Scientist: The target is the putative ATPase subunit of terminase (GpP-like) from Alistipes, possibly just one domain of it.

Target sequence: MAKQTKKPRTKRELDVLRDYAFRLYLSGETQKIIAAKTDLTEATISKWANEDNWERQRKEQSTSTIALVNSLMLAAKKISELIIAKLNKGETDNIDAITKLSDNIAKVMASAKRIAKGITKDEVIDVIIDLEQWLMQRMETDDELTPELISTINKYHKKYIEYISAQEA

Starting minibinder: MKKKKTKKEILKEFSEKNDSAWQRAYKKNGGKISKKTASKFYQINASFLKAFVHSPDTEEIEKVKKKLVKELEKI

Backbone model:
Amino acid sequence: MAKQTKKPRTKRELDVLRDYAFRLYLSGETQKIIAAKTDLTEATISKWANEDNWERQRKEQSTSTIALVNSLMLAAKKISELIIAKLNKGETDNIDAITKLSDNIAKVMASAKRIAKGITKDEVIDVIIDLEQWLMQRMETDDELTPELISTINKYHKKYIEYISAQEA
Amino acid sequence: MKKKKTKKEILKEFSEKNDSAWQRAYKKNGGKISKKTASKFYQINASFLKAFVHSPDTEEIEKVKKKLVKELEKI
């Protein structure tokens, strides 16, 4: 049964909305737009932003992604060196724990690589170039892909590239 | 005067030259563009976008743009 929206939200529902609002904030949305998307007041969003230090976390995210990946790789390297040193000395005590820690580090490094692979503007443009190449090849066998249609697509791709390049401010 | 163009200005200038060349080719061919001619436009545009993304500075992008605009004028 769909619930009417005038009832007060539960704590669980607010916790879900708080996390969603936080993620929108990290992605660069304004508090006004976040309030609209969550059907909450700007006052509530501002309260959460201040209580949870969202601005600091956004700045840390944007400046720390490479630093996070570097820190995780350095930690993995240090743990590997410790394992090698213990093996060279014949010290096998806790080798199971070190092996499990090394496996956990490998999982953390895989996650860090996924974080570092966030799509940049340059990667968006590379995808557009690949898509246009695919369209040109398909035009050879697909009469719906006329030269005029391809030209219009290319034109709007350049307009989009201009648009995303201007969002640097 | 040593005012450098921005990447945005270079893209806009290329786009304007490409649109002009397309319209000229369209009119010259009776309101049609052959698949061969469309492929020439694609190759020039792809070369520009690769330079736009991968060149080390805007001065190199501008050099490539000027070369590619000359190719557009030959279509």

Colleague: Every structure and binding effect here is computed, not measured.

Scientist: Would mutating the binder's Lys12 to Arg and Tyr42 to Thr be a gain or a loss for binding?

Colleague: A predicted gain, and both mutations are kept. The starting design has no reliable placement on the target. Now Arg12, in the first helix, forms a salt bridge with target Glu162. Thr42, in the second, rests against target Met136 and hydrogen-bonds to Asn154. A small side chain may let that helix approach, but neither mutation is tested alone.

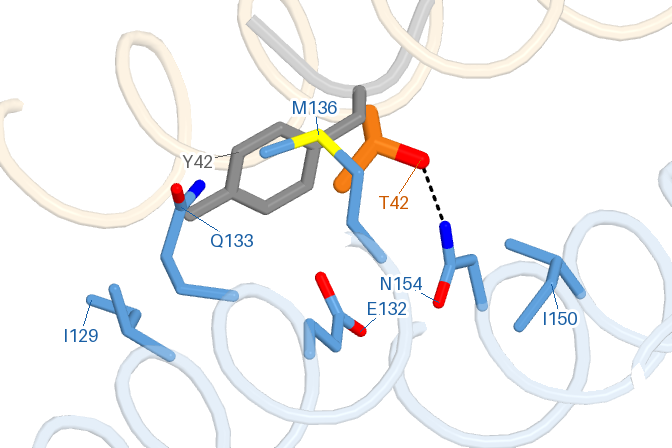
Tyr42 to Thr near target Met136 and Asn154, with the old side chain gray, the new one orange and target residues blue. Dashes in these pictures mark polar contacts in a single prediction; some don't hold up in repeat predictions, and the text doesn't count them.

Scientist: What do Leu11 to Tyr and Gln43 to Trp do to affinity?

Colleague: They lower predicted affinity sharply and are dropped. Leu11 had nestled against target Lys158, Ile161 and Glu162, while Gln43 grazed Met136. Now the binder finds no dependable position. Either larger side chain might crowd the interface.

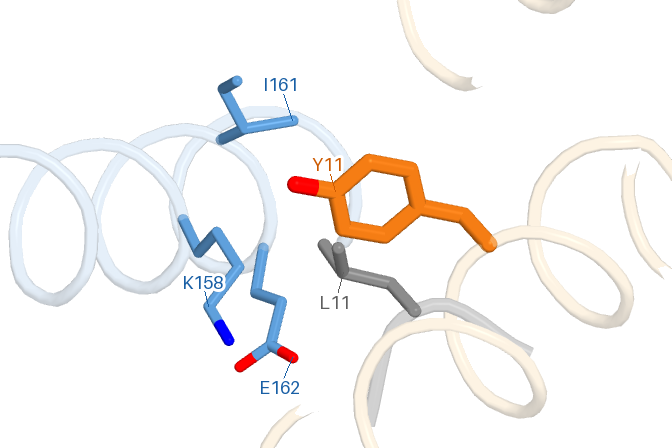
Leu11 to Tyr, with target Lys158, Ile161 and Glu162.

Scientist: What verdict would you give Asn45 to Gln?

Colleague: Favourable; predicted binding goes up, so it stays. This second-helix position already hydrogen-bonds to target Glu132 and Lys158. Glutamine preserves that, adds a hydrogen bond to the backbone of Asn154, and lies against Asn154 and Lys158. Its extra carbon probably supplies the reach, although binder Leu11 loses touch with target Lys158.

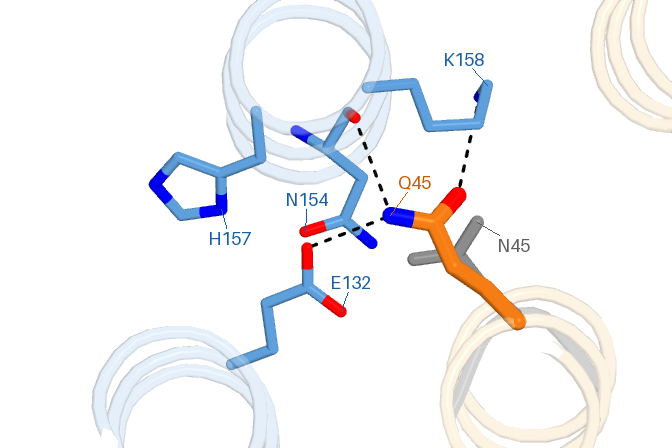
Asn45 to Gln, with target Glu132, Asn154, His157 and Lys158.

Scientist: How do Leu11 to Phe and Ala46 to Ile alter the interaction?

Colleague: The modelled interaction is enhanced, and both carry forward. Phe11 retains target Ile161 and Glu162 and regains Lys158, so an aromatic ring can fit here. Ala46 only brushed target Ile129 and Gln133, whereas Ile46 sits against Glu132 and Gln133. Both plausibly fill space better. Elsewhere, binder Lys35 gains a salt bridge with target Asp143, while binder Trp22 loses its hydrogen bond to target Ser151.

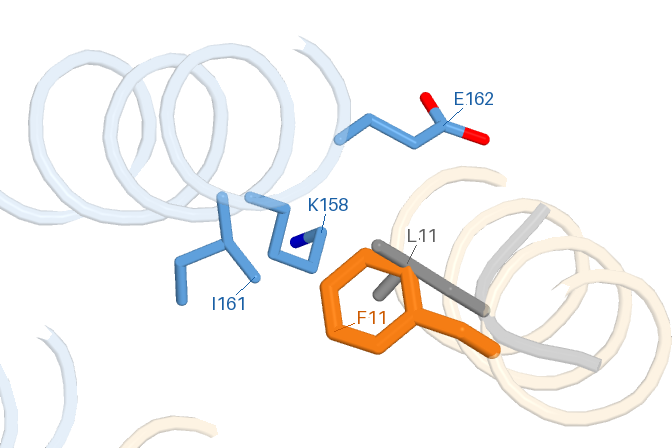
Leu11 to Phe, with target Lys158, Ile161 and Glu162.

Scientist: How does Arg12 to Asn alter recognition of the target?

Colleague: Predicted recognition is essentially unchanged from the best design so far, so Arg12 remains. Asparagine gives up the salt bridge and scarcely reaches target Glu162, which suggests that this charge pair is dispensable.

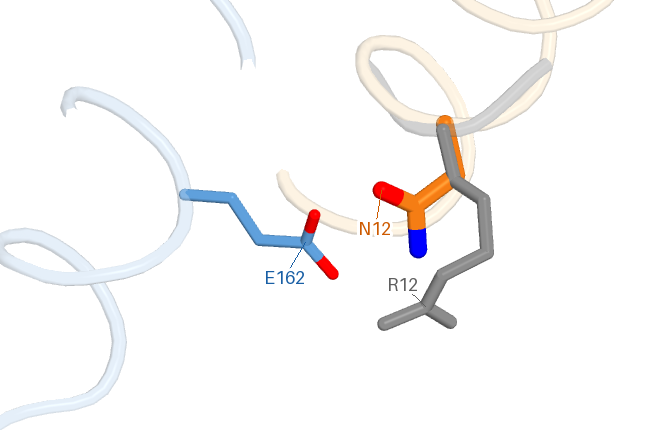
Arg12 to Asn, with target Glu162.

Scientist: Would Lys8 to Leu, Tyr26 to Phe, Lys50 to Arg and Phe52 to Tyr together be a gain or a loss?

Colleague: A computed gain, and all four are adopted. In the first helix, Leu8 settles against target Ala166, which lysine only skimmed, and Phe26 adds target Ser151 to its Glu148 contact. In the second, Arg50 stays against target Ile129 and gains a hydrogen bond to Gln133. Tyr52 stays against target Ile125, and its hydroxyl allows a hydrogen bond to Ser165. Their individual shares cannot be separated.

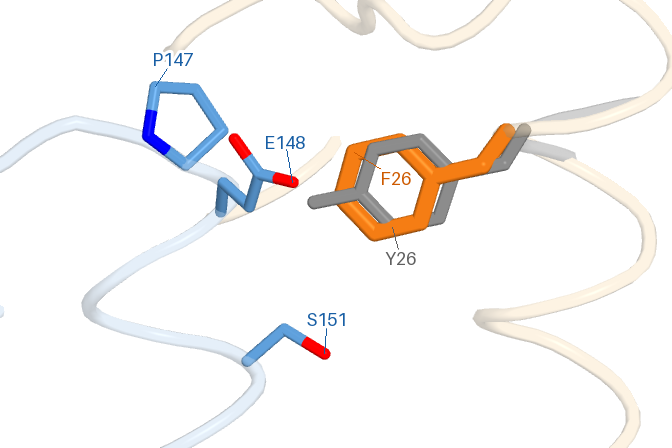
Tyr26 to Phe, with target Pro147, Glu148 and Ser151.

Scientist: What does Lys32 to Arg do to affinity?

Colleague: Nothing meaningful; predicted affinity holds steady, and lysine stays. Neither side chain at this loop position makes lasting contact with the target.

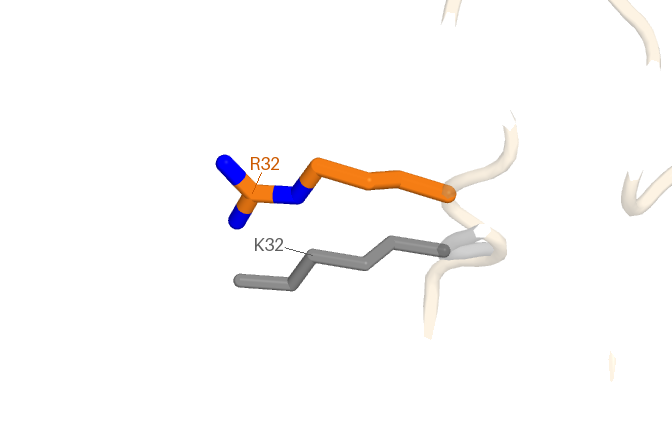
Lys32 to Arg, with no target residue close enough to draw.

Scientist: What is your verdict on Lys67 to Arg?

Colleague: Neutral; expected binding is flat, so it is set aside. This third-helix position keeps its positive charge and engages the target neither before nor after.

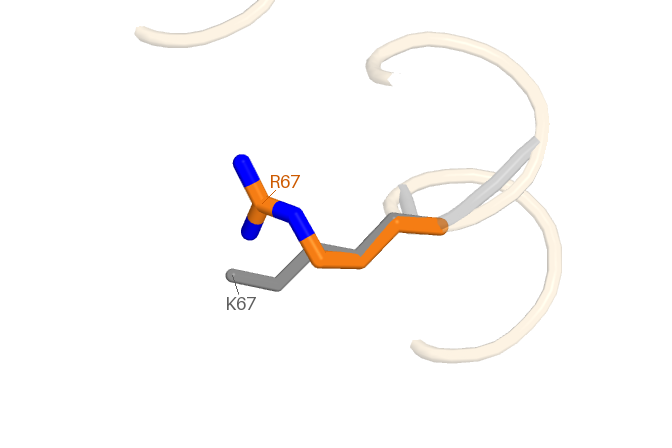
Lys67 to Arg, with the old binder laid onto the new pose and no target residue nearby.

Scientist: How do Asp19 to Gly, Trp22 to Leu, Gln45 to Asn and Ile46 to Asn alter the interaction?

Colleague: The predicted interaction is greatly diminished, and none is kept. Gly19 loses the salt bridge to target Lys158, and binder Ser15 and Asn18 let go of that lysine too. Leu22 still meets target Ser151. Asn45 keeps hydrogen bonds to target Glu132 and Lys158 but loses Asn154. Asn46 trades isoleucine's fit against target Glu132 and Gln133 for contact with Ile129 and a hydrogen bond to Glu132. The looser hold around Lys158 may matter, and glycine can destabilise a helix, but only Asn45 has fared worse on its own.

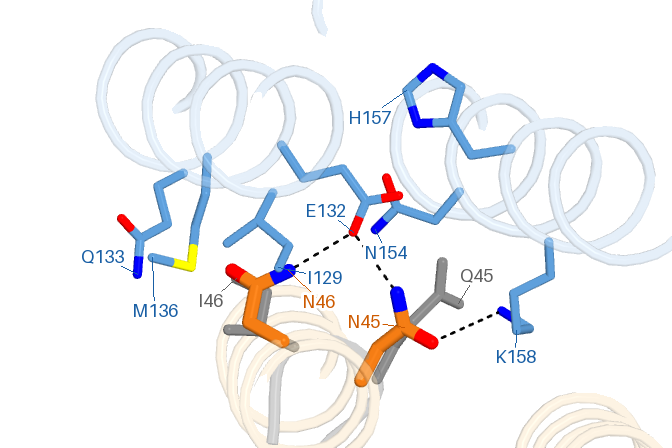
Gln45 to Asn and Ile46 to Asn, with target residues including Glu132, Gln133, Asn154 and Lys158.

Scientist: How does Lys63 to Arg affect recognition?

Colleague: Modelled recognition is about the same, so Lys63 is retained. Neither residue at this third-helix position has a steady partner on the target.

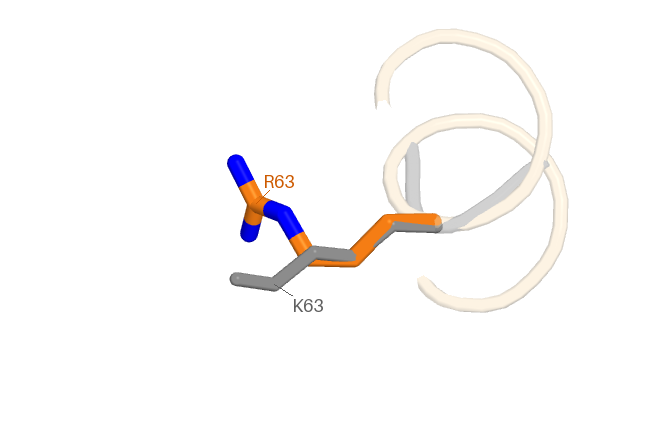
Lys63 to Arg, with no target residue within drawing range.

Scientist: Would Lys4 to Pro with Val64 to Thr be a gain or a loss?

Colleague: Neither one, by prediction, and the best design so far stands. Position 4 is in a loop and position 64 in the third helix, and both remain uninvolved with the target.

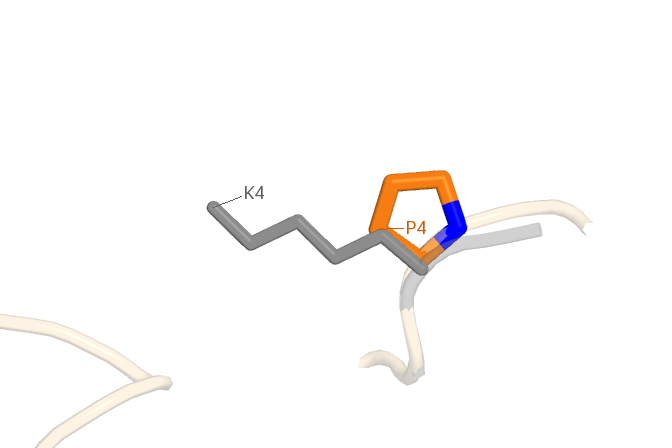
Lys4 to Pro, with no target residue near enough to show.

Scientist: What does Gln45 to Trp do to affinity?

Colleague: It lowers computed affinity, so glutamine stays. Tryptophan reaches target Ile161 and still hydrogen-bonds to Glu132, but loses the hydrogen bonds to Lys158 and the Asn154 backbone. Binder Thr42 also loses its bond to target Asn154. Extra bulk apparently cannot replace that polar network.

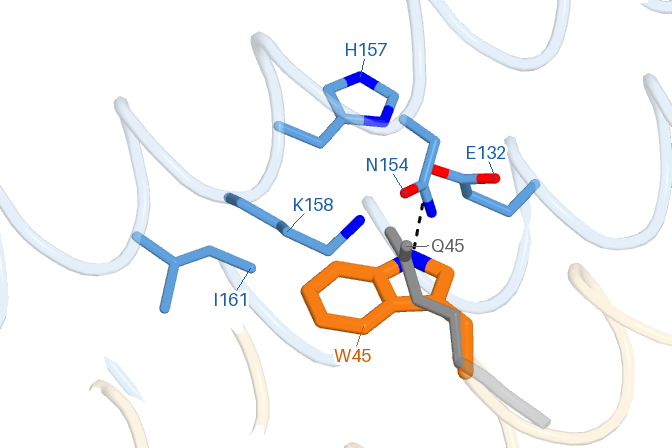
Gln45 to Trp, with target Glu132, Asn154, His157, Lys158 and Ile161.

Scientist: What verdict would you give Leu49 to Ile with Tyr52 to Val?

Colleague: Unfavourable; predicted binding goes down, and both are discarded. Ile49 touches target Ile129 and Ile161 just as leucine did. Val52 loses both the contact with target Ile125 and the hydrogen bond to Ser165. That makes the shorter side chain at 52 the likelier cause, though this step does not isolate it.

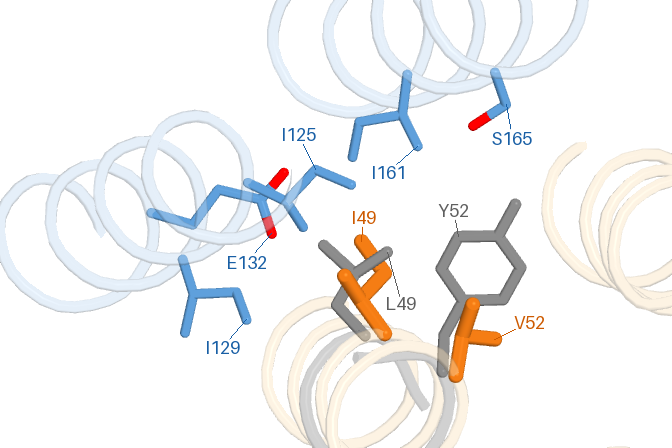
Leu49 to Ile and Tyr52 to Val, with target Ile125, Ile129, Glu132, Ile161 and Ser165.

Scientist: How do Ser34 to Met and Gln45 to Ala alter the interaction?

Colleague: The expected interaction is diminished, so neither carries forward. Loop position 34 only brushes target Pro147 either way. Ala45 forfeits all of glutamine's hydrogen bonds and hardly reaches target Asn154, which probably accounts for the decline.

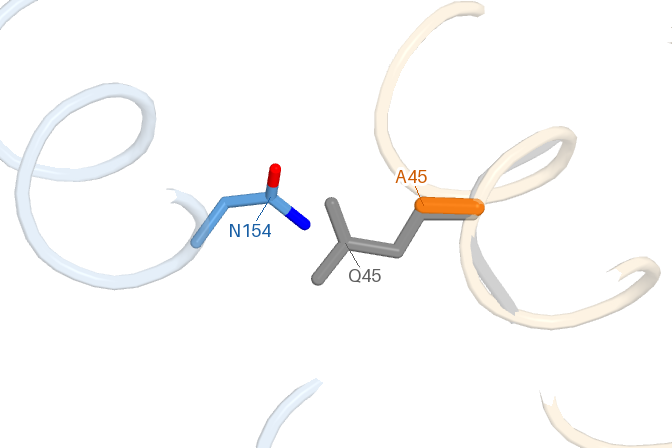
Gln45 to Ala, with target Asn154 and the old binder laid onto the new pose.

Scientist: How do Ala38 to Arg and Gln45 to Glu change recognition?

Colleague: Predicted recognition worsens, and both are dropped. Arg38, in the second helix, keeps alanine's contacts with target Met139 and Pro147 and hydrogen-bonds to the Leu145 backbone, but binder Lys35 loses its hold on target Met139. Glu45 forms a salt bridge with target Lys158, yet brings negative charge close to Glu132 and loses the bond to the Asn154 backbone. Unlike glutamine, charged glutamate cannot donate hydrogen bonds, so it may suit only one of its charged neighbours. Either mutation could contribute.

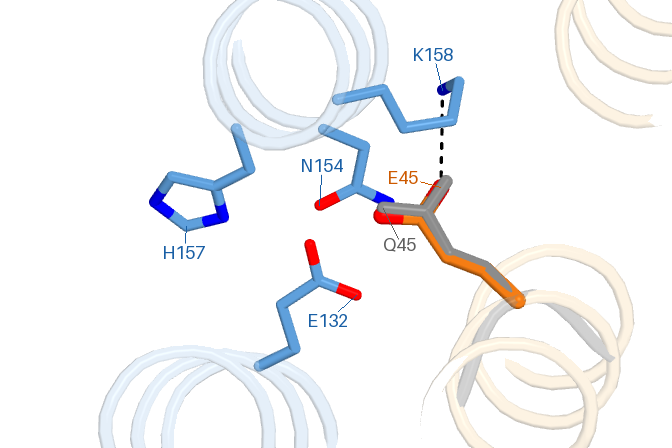
Gln45 to Glu, with target Glu132, Asn154, His157 and Lys158 and the old binder laid onto the new pose.

Scientist: Which design is best overall?

Colleague: The one from step six, carrying Leu8, Phe11, Arg12, Phe26, Thr42, Gln45, Ile46, Arg50 and Tyr52. It is predicted to bind far better than the start, with a confidently modelled interface.

Final sequence: MKKKKTKLEIFREFSEKNDSAWQRAFKKNGGKISKKTASKFTQIQISFLRAYVHSPDTEEIEKVKKKLVKELEKI

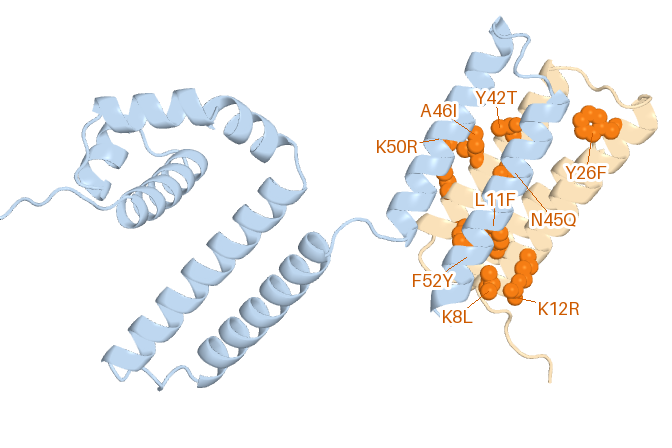
The final complex, with the target pale blue, the binder pale orange and side chains that differ from the start as orange spheres.

Scientist: So what does this target want from a binder?

Colleague: The predictions favor two helices lying against its helical surface. The clearest preference is at binder position 45, for a neutral amide long enough to link target Glu132, Lys158 and the Asn154 backbone. Binder Asn18 and Asp19 give target Lys158 further polar partners.

Around that centre, with evidence mostly from combined mutations, they favor hydrophobic side chains: Leu8 by target Ala166, Phe11 and Leu49 by Ile161, Phe26 by Ser151, and Ile46 by Glu132 and Gln133. They also favor residues that combine close contact with a hydrogen bond: Thr42 at target Met136 and Asn154, Arg50 at Ile129 and Gln133, and Tyr52 at Ile125 and Ser165.

They argue against shorter, bulkier or acidic residues at binder position 45, against pairing Tyr11 with Trp43, and probably against shortening Tyr52 or removing Asp19. The Arg12 salt bridge looks optional, and the mutations at binder positions 4, 32, 63, 64 and 67 offer no predicted benefit.